Biochemist: The target is a Rhodocyclaceae protein containing a tyrosine-specific phosphatase domain: MTVRSVTFISEASAVRLKPLPGAAIISIMNPGEEAALLEGWEQLLRVSVADASYDERTIASYGRMWALSSRGFPTKEHALAIRAFLDQLPPNIETLIIHCGAGVSRSGAVAKYAAERFSTHFPSEYDRYNEALYRLLVNPAVFDDALALIPTKKLSLARRICAAIGICSAR

The starting binder is a nanobody, numbered sequentially rather than by an antibody scheme: EVQLVESGGGQVETGGSLRLSCQASGSSFKYYFMAWFRQRPGKEREFVATILPAGSLTTYGSSVKGRFTISRDNAKSTVYLQMNSLKPEDTAVYYCYAEYYAAESWGQGTQVTVSS

A model of the two together, with the target as the first chain:
Amino acid sequence: MTVRSVTFISEASAVRLKPLPGAAIISIMNPGEEAALLEGWEQLLRVSVADASYDERTIASYGRMWALSSRGFPTKEHALAIRAFLDQLPPNIETLIIHCGAGVSRSGAVAKYAAERFSTHFPSEYDRYNEALYRLLVNPAVFDDALALIPTKKLSLARRICAAIGICSAR
Amino acid sequence: EVQLVESGGGQVETGGSLRLSCQASGSSFKYYFMAWFRQRPGKEREFVATILPAGSLTTYGSSVKGRFTISRDNAKSTVYLQMNSLKPEDTAVYYCYAEYYAAESWGQGTQVTVSS
């Protein structure tokens, strides 16, 4: 691995960069948002993920509603895609740039993980990064146990209708 | 919080050269994303040049490419803008800009005047 600089910045700053030899960029936007204008980059990963954080208690609290309530949240798949991109960087890539909208939370999480992985600088007191995304990057299986506890038994049509409209007599 | 102080502005004839400097406070300068912007009379602030922490990776606005060179000296916590082949259209207040871990800083600006 030859990455020796990891920088995270705002979208506004990232779009001012021209494609740079020896640099790779990870572009993070919300689901459904227009892609940042980053034409011509040879080493580019686009990640569509919302700035939402959670932990095991959040998953347990939503229970069966987790799949619907967590659309766009950081997932194992987002983390695996980011890790694979880093694993496959050509040896001439010395600079890694990560951006999101404001350059704070999602890009901070990825930059923290990348800096640790490549033994580059990350300020130890920066704490405004997306913690769920960071935890997934460190360990993509981190939420597997919590997710396995979500009930998977199919609901009858009557029970699915009851749950969807909130009119369940068993209270 | 980073404080940025520009210097090196002044008056010069068309075709001349100037070198702007921006000195940053703090010990983390080598990790800063650094840039120059300018504001021409009656116009919005516009991008001039940027240099990444790695120091060899630069980007320029189309109106200055080939004439201006951005560089940095991390030991002196300083970024430079070498301006050659100056034109009256380059007359502006030039601002130093830094971005470091979600914090933005701007200098107070230095005036460059290019006379016919």

Where do they meet?

Structural biologist: All structures and effects here are computed predictions, not measurements. Binder CDR1 residues Y31 and F33 lie against target H121 and I9/S13/L17, respectively. CDR2 covers a largely hydrophobic patch around target L17, L20 and I97, while framework F37 and F47 meet target R16. CDR3 reaches from the target's F8–S10 strand to its H121–Y126 loop.

Biochemist: What does the binder mutation A102→Y in CDR3 do?

Structural biologist: Predicted affinity decreases, so alanine stays. It nestles against target V104 and Y126, whereas tyrosine yields no reliable complex, suggesting limited room.

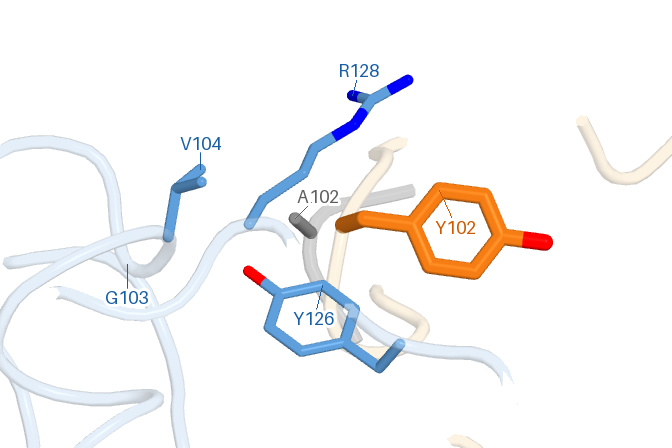
A102→Y near target V104 and Y126, with the old side chain gray, the new orange and target residues blue. In every panel, a dashed line is a polar contact in that particular model; the text counts only contacts that most of the models share.

Biochemist: And Y31→D in CDR1?

Structural biologist: Predicted binding is far weaker, and the parent sequence stands. The ring resting on target H121 is gone and the binder's placement becomes uncertain. A small carboxylate probably cannot replace that broad surface.

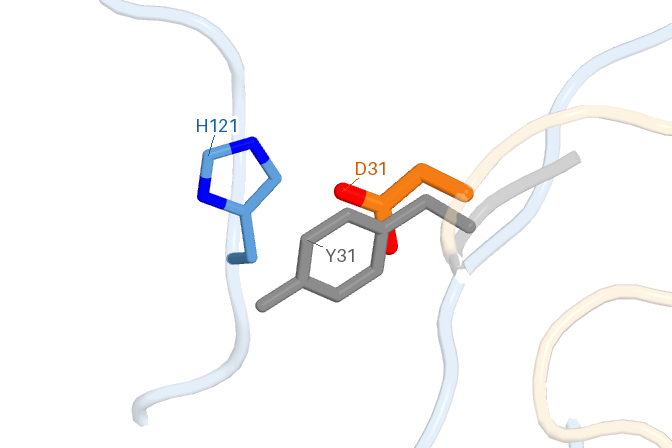
Y31→D beside target H121.

Biochemist: What about E99→Q with Y100→E in CDR3?

Structural biologist: The pair is predicted to be strongly deleterious and is dropped. Binder E99 hydrogen-bonds to target S13 and the S10 backbone, and binder Y100 to target H121. Disturbing this network may explain why no convincing complex forms, though neither mutation can be singled out.

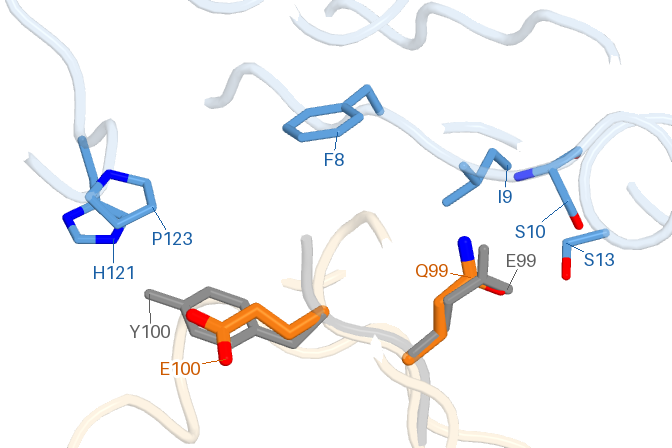
E99→Q and Y100→E overlaid on the parent pose, near target S10, S13 and H121.

Biochemist: How about T59→P in CDR2 with A102→P?

Structural biologist: Predicted affinity decreases sharply, so neither is kept. The candidate cannot be placed reliably. Binder T59 lies against target L17 and K18, hydrogen-bonding to the latter's backbone. Proline cannot donate such a bond and could distort either binder loop.

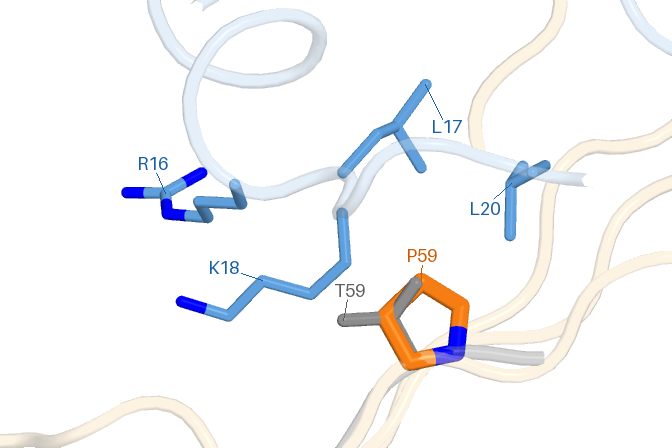
T59→P overlaid on the parent pose, beside target L17 and K18.

Biochemist: What happens with A54→L and S56→N in CDR2, plus Y101→F in CDR3?

Structural biologist: Predicted binding is stronger, and this becomes the parent sequence. Alanine only grazed the target, while the longer leucine rests on target S5 and E94. Binder position 56 makes no lasting contact either way. Binder F101 keeps target F8 and H121–P123 but loses Y126. The leucine's added packing may help, but its effect is not isolated.

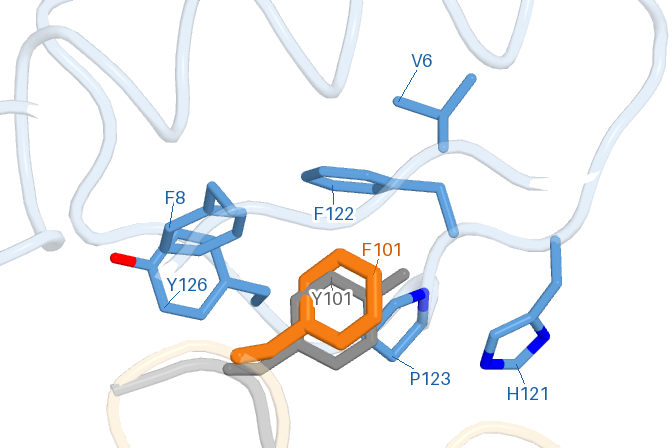
Y101→F among target F8, H121, F122, P123 and Y126.

Biochemist: And Y31→F with the CDR2 mutations L57→F and T59→G?

Structural biologist: Together they are predicted to be roughly neutral, so the parent sequence stays. Binder F31 still meets target H121. Binder F57 extends beyond target L20 to G22, A23 and T95, while glycine gives up the bond to target K18. Binder N56 gains a hydrogen bond to target E94. Gains and losses may cancel.

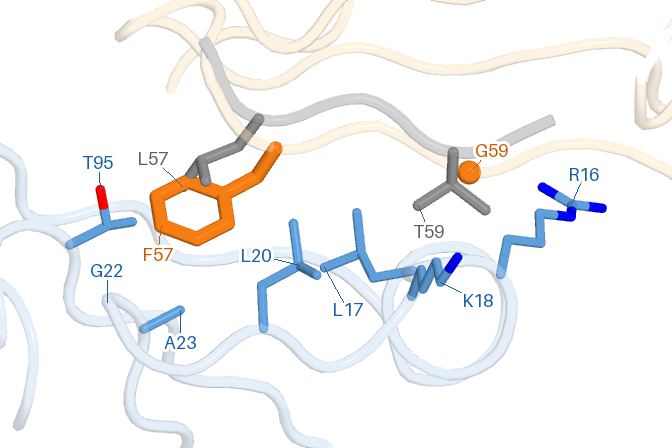
L57→F and T59→G near target K18, L20, A23 and T95.

Biochemist: What of S28→T in CDR1 with F101→T?

Structural biologist: Predicted affinity increases, and both carry forward. Binder position 28 has no stable contact before or after. T101 touches target P123 and Y126, giving up F8, H121 and F122. A smaller residue may fit this loop more comfortably, but the contacts alone do not explain the gain.

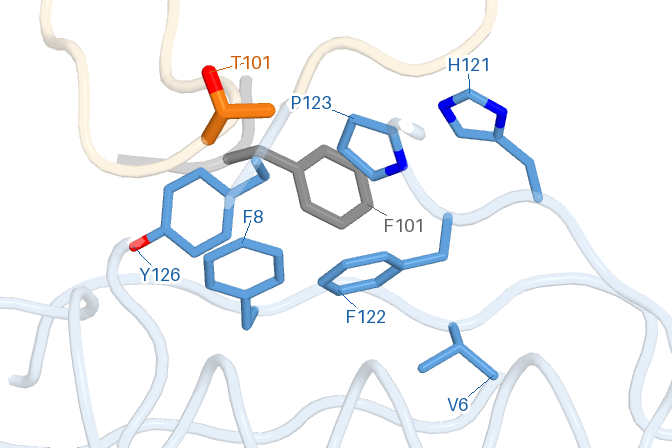
F101→T near target F8, P123 and Y126.

Biochemist: What does F33→Y in CDR1 do alone?

Structural biologist: It is predicted to strengthen binding and joins the parent sequence. The ring keeps target I9 and S13, loses L17, and hydrogen-bonds to the backbone of S13, in a helix. The added hydroxyl plausibly anchors an already well-placed ring.

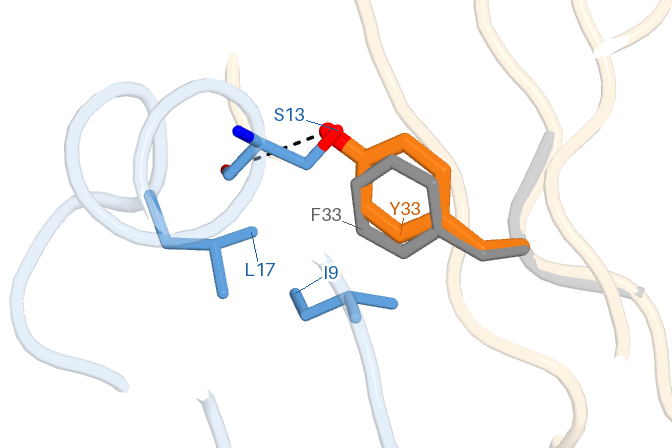
F33→Y beside target I9, S13 and L17.

Biochemist: And L52→F with T58→S in CDR2?

Structural biologist: Predicted binding is essentially unchanged, and neither is adopted. Phenylalanine adds target T7, L17 and L20 to the existing I97 contact, while binder position 58 still only brushes target L20. Binder N56 gains a bond to target E94, but binder Y33 loses its backbone bond, perhaps offsetting the additions.

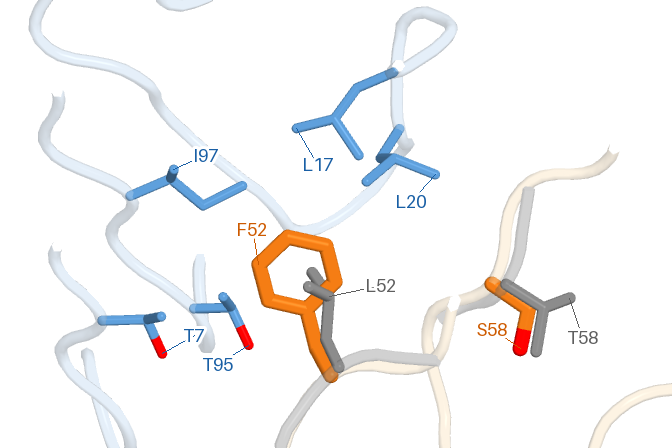
L52→F and T58→S near target T7, L17, L20 and I97.

Biochemist: How does Y100→S fare?

Structural biologist: Predicted binding is greatly reduced, so tyrosine stays. It hydrogen-bonds to target H121 and leans on P123, and serine seems too short to do either. Binder Y33 also loses its backbone bond, and binder K65 approaches the like-charged target K18.

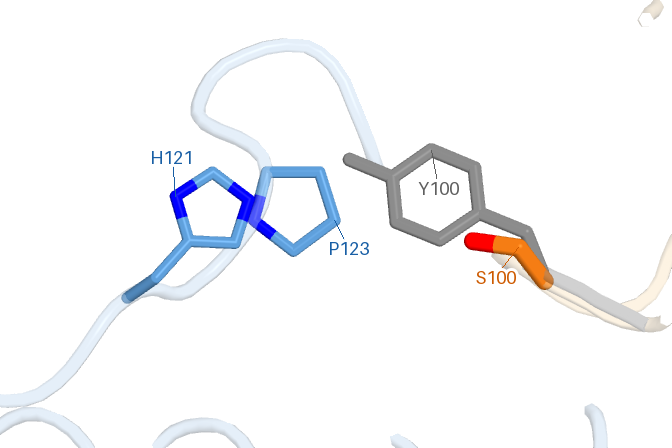
Y100→S beside target H121 and P123.

Biochemist: What about combining Y33→N, L57→I and Y100→R?

Structural biologist: That is predicted to weaken binding severely and is discarded. No dependable arrangement emerges. Replacing both hydrogen-bonding tyrosines is a likely cause, although isoleucine's different branching could also disturb packing against target L20 and T95.

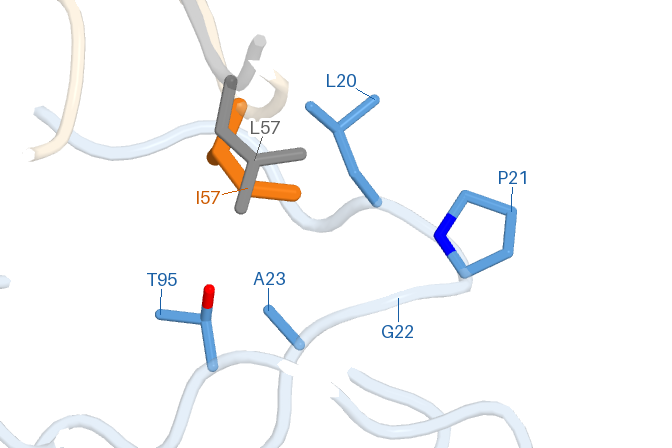
L57→I near target L20, A23 and T95.

Biochemist: And Y31→T with Y33→T?

Structural biologist: Predicted affinity decreases steeply, leaving the parent sequence in place. The binder finds no well-defined position. Threonine retains a hydroxyl but probably lacks the reach of the rings toward target H121, I9 and S13.

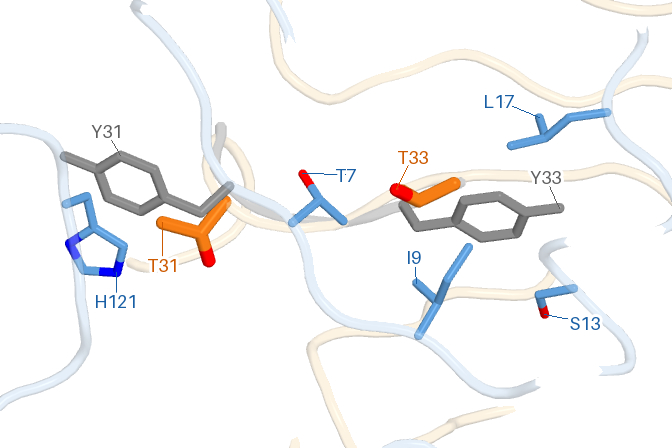
Y31→T and Y33→T overlaid on the parent pose, near target I9, S13 and H121.

Biochemist: What happens with T28→A and T101→Y?

Structural biologist: Predicted binding is weaker, so both threonines remain. Binder position 28 still has no lasting contact. Tyrosine regains target F8, H121 and F122 and bonds to the H121 backbone, but binder Y33 loses its backbone bond and binder Y100 slips off target P123. A large residue here may gain contacts at its neighbours' expense.

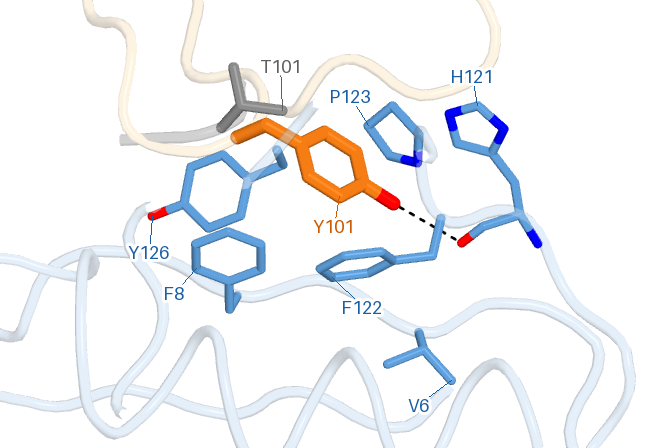
T101→Y among target F8, H121, F122, P123 and Y126.

Biochemist: How about Y31→S with L57→M?

Structural biologist: This candidate is predicted to be highly deleterious and is set aside. Serine scarcely reaches target H121, and methionine keeps target L20 while trading T95 for G22. Among other shifts, binder A102 loses target Y126 and binder K65 nears target K18. Losing the ring is a plausible cause, given Y31→D.

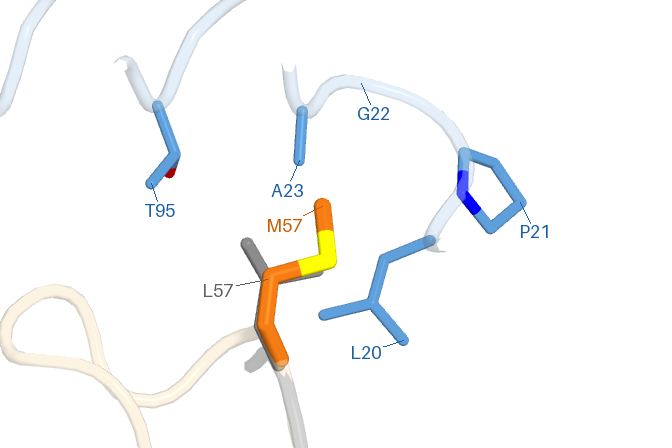
L57→M near target L20, G22 and T95.

Biochemist: And T101→V by itself?

Structural biologist: Predicted affinity is about the same, and threonine is retained. The similarly sized valine keeps target P123 and Y126 and adds F8, while binder Y100 loses target P123. Threonine's hydroxyl therefore seems dispensable.

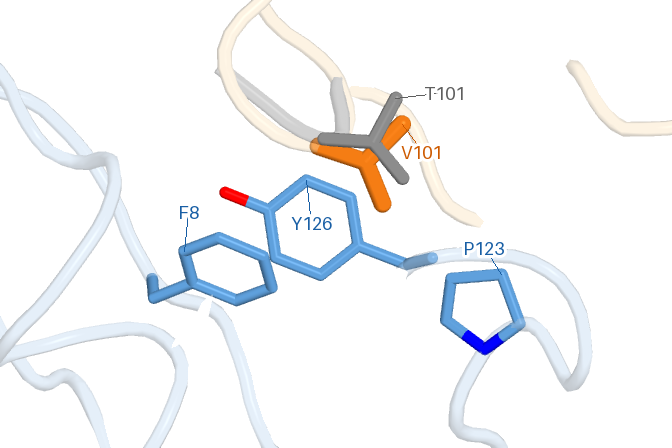
T101→V beside target F8, P123 and Y126.

Biochemist: What about Y31→W with T101→S?

Structural biologist: Predicted binding is improved, and both are kept. Tryptophan's larger ring spans target S5 as well as H121. Serine keeps target P123 and loses Y126, while its backbone hydrogen-bonds to target R128. Binder L52 also picks up target L17. Either mutation could be responsible.

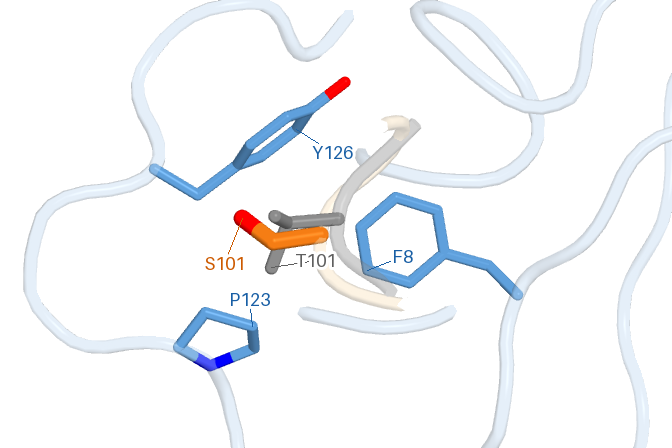
T101→S beside target F8, P123 and Y126.

Biochemist: Which candidate is best overall?

Structural biologist: That last one, with far stronger predicted binding than the start. It carries S28→T, Y31→W, F33→Y, A54→L, S56→N and Y101→S: EVQLVESGGGQVETGGSLRLSCQASGSTFKWYYMAWFRQRPGKEREFVATILPLGNLTTYGSSVKGRFTISRDNAKSTVYLQMNSLKPEDTAVYYCYAEYSAAESWGQGTQVTVSS

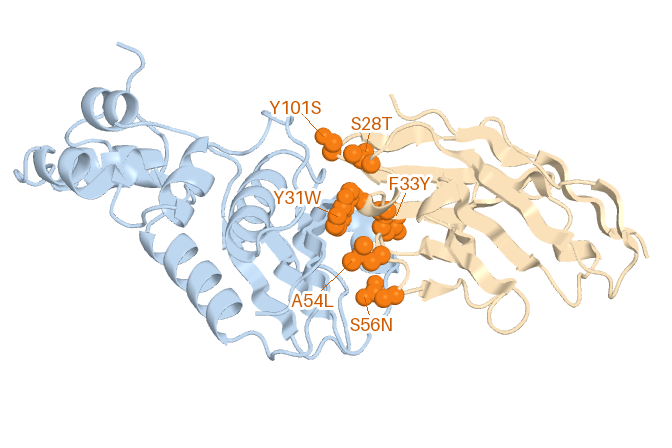
The final complex, with the target pale blue, the binder pale orange and side chains differing from the start as orange spheres.

Biochemist: What does this target want from a binder?

Structural biologist: The predictions favor an aromatic residue at binder position 31 against target H121, and tyrosines at 33 and 100 that both pack and hydrogen-bond. They favor keeping binder E99 and T59 as partners for the target backbone, though neither was changed alone. In the best predicted complex, binder leucines 52, 54 and 57 supply nonpolar packing, and framework F37 and F47 cover target R16.

Small residues appear preferable at binder positions 101 and 102, beside target P123 and Y126. The predictions argue against short polar replacements for the rings at 31, 33 and 100, bulk at 102, and paired prolines at 59 and 102. Extra contacts bring no predicted benefit in the candidates that also give up an established hydrogen bond.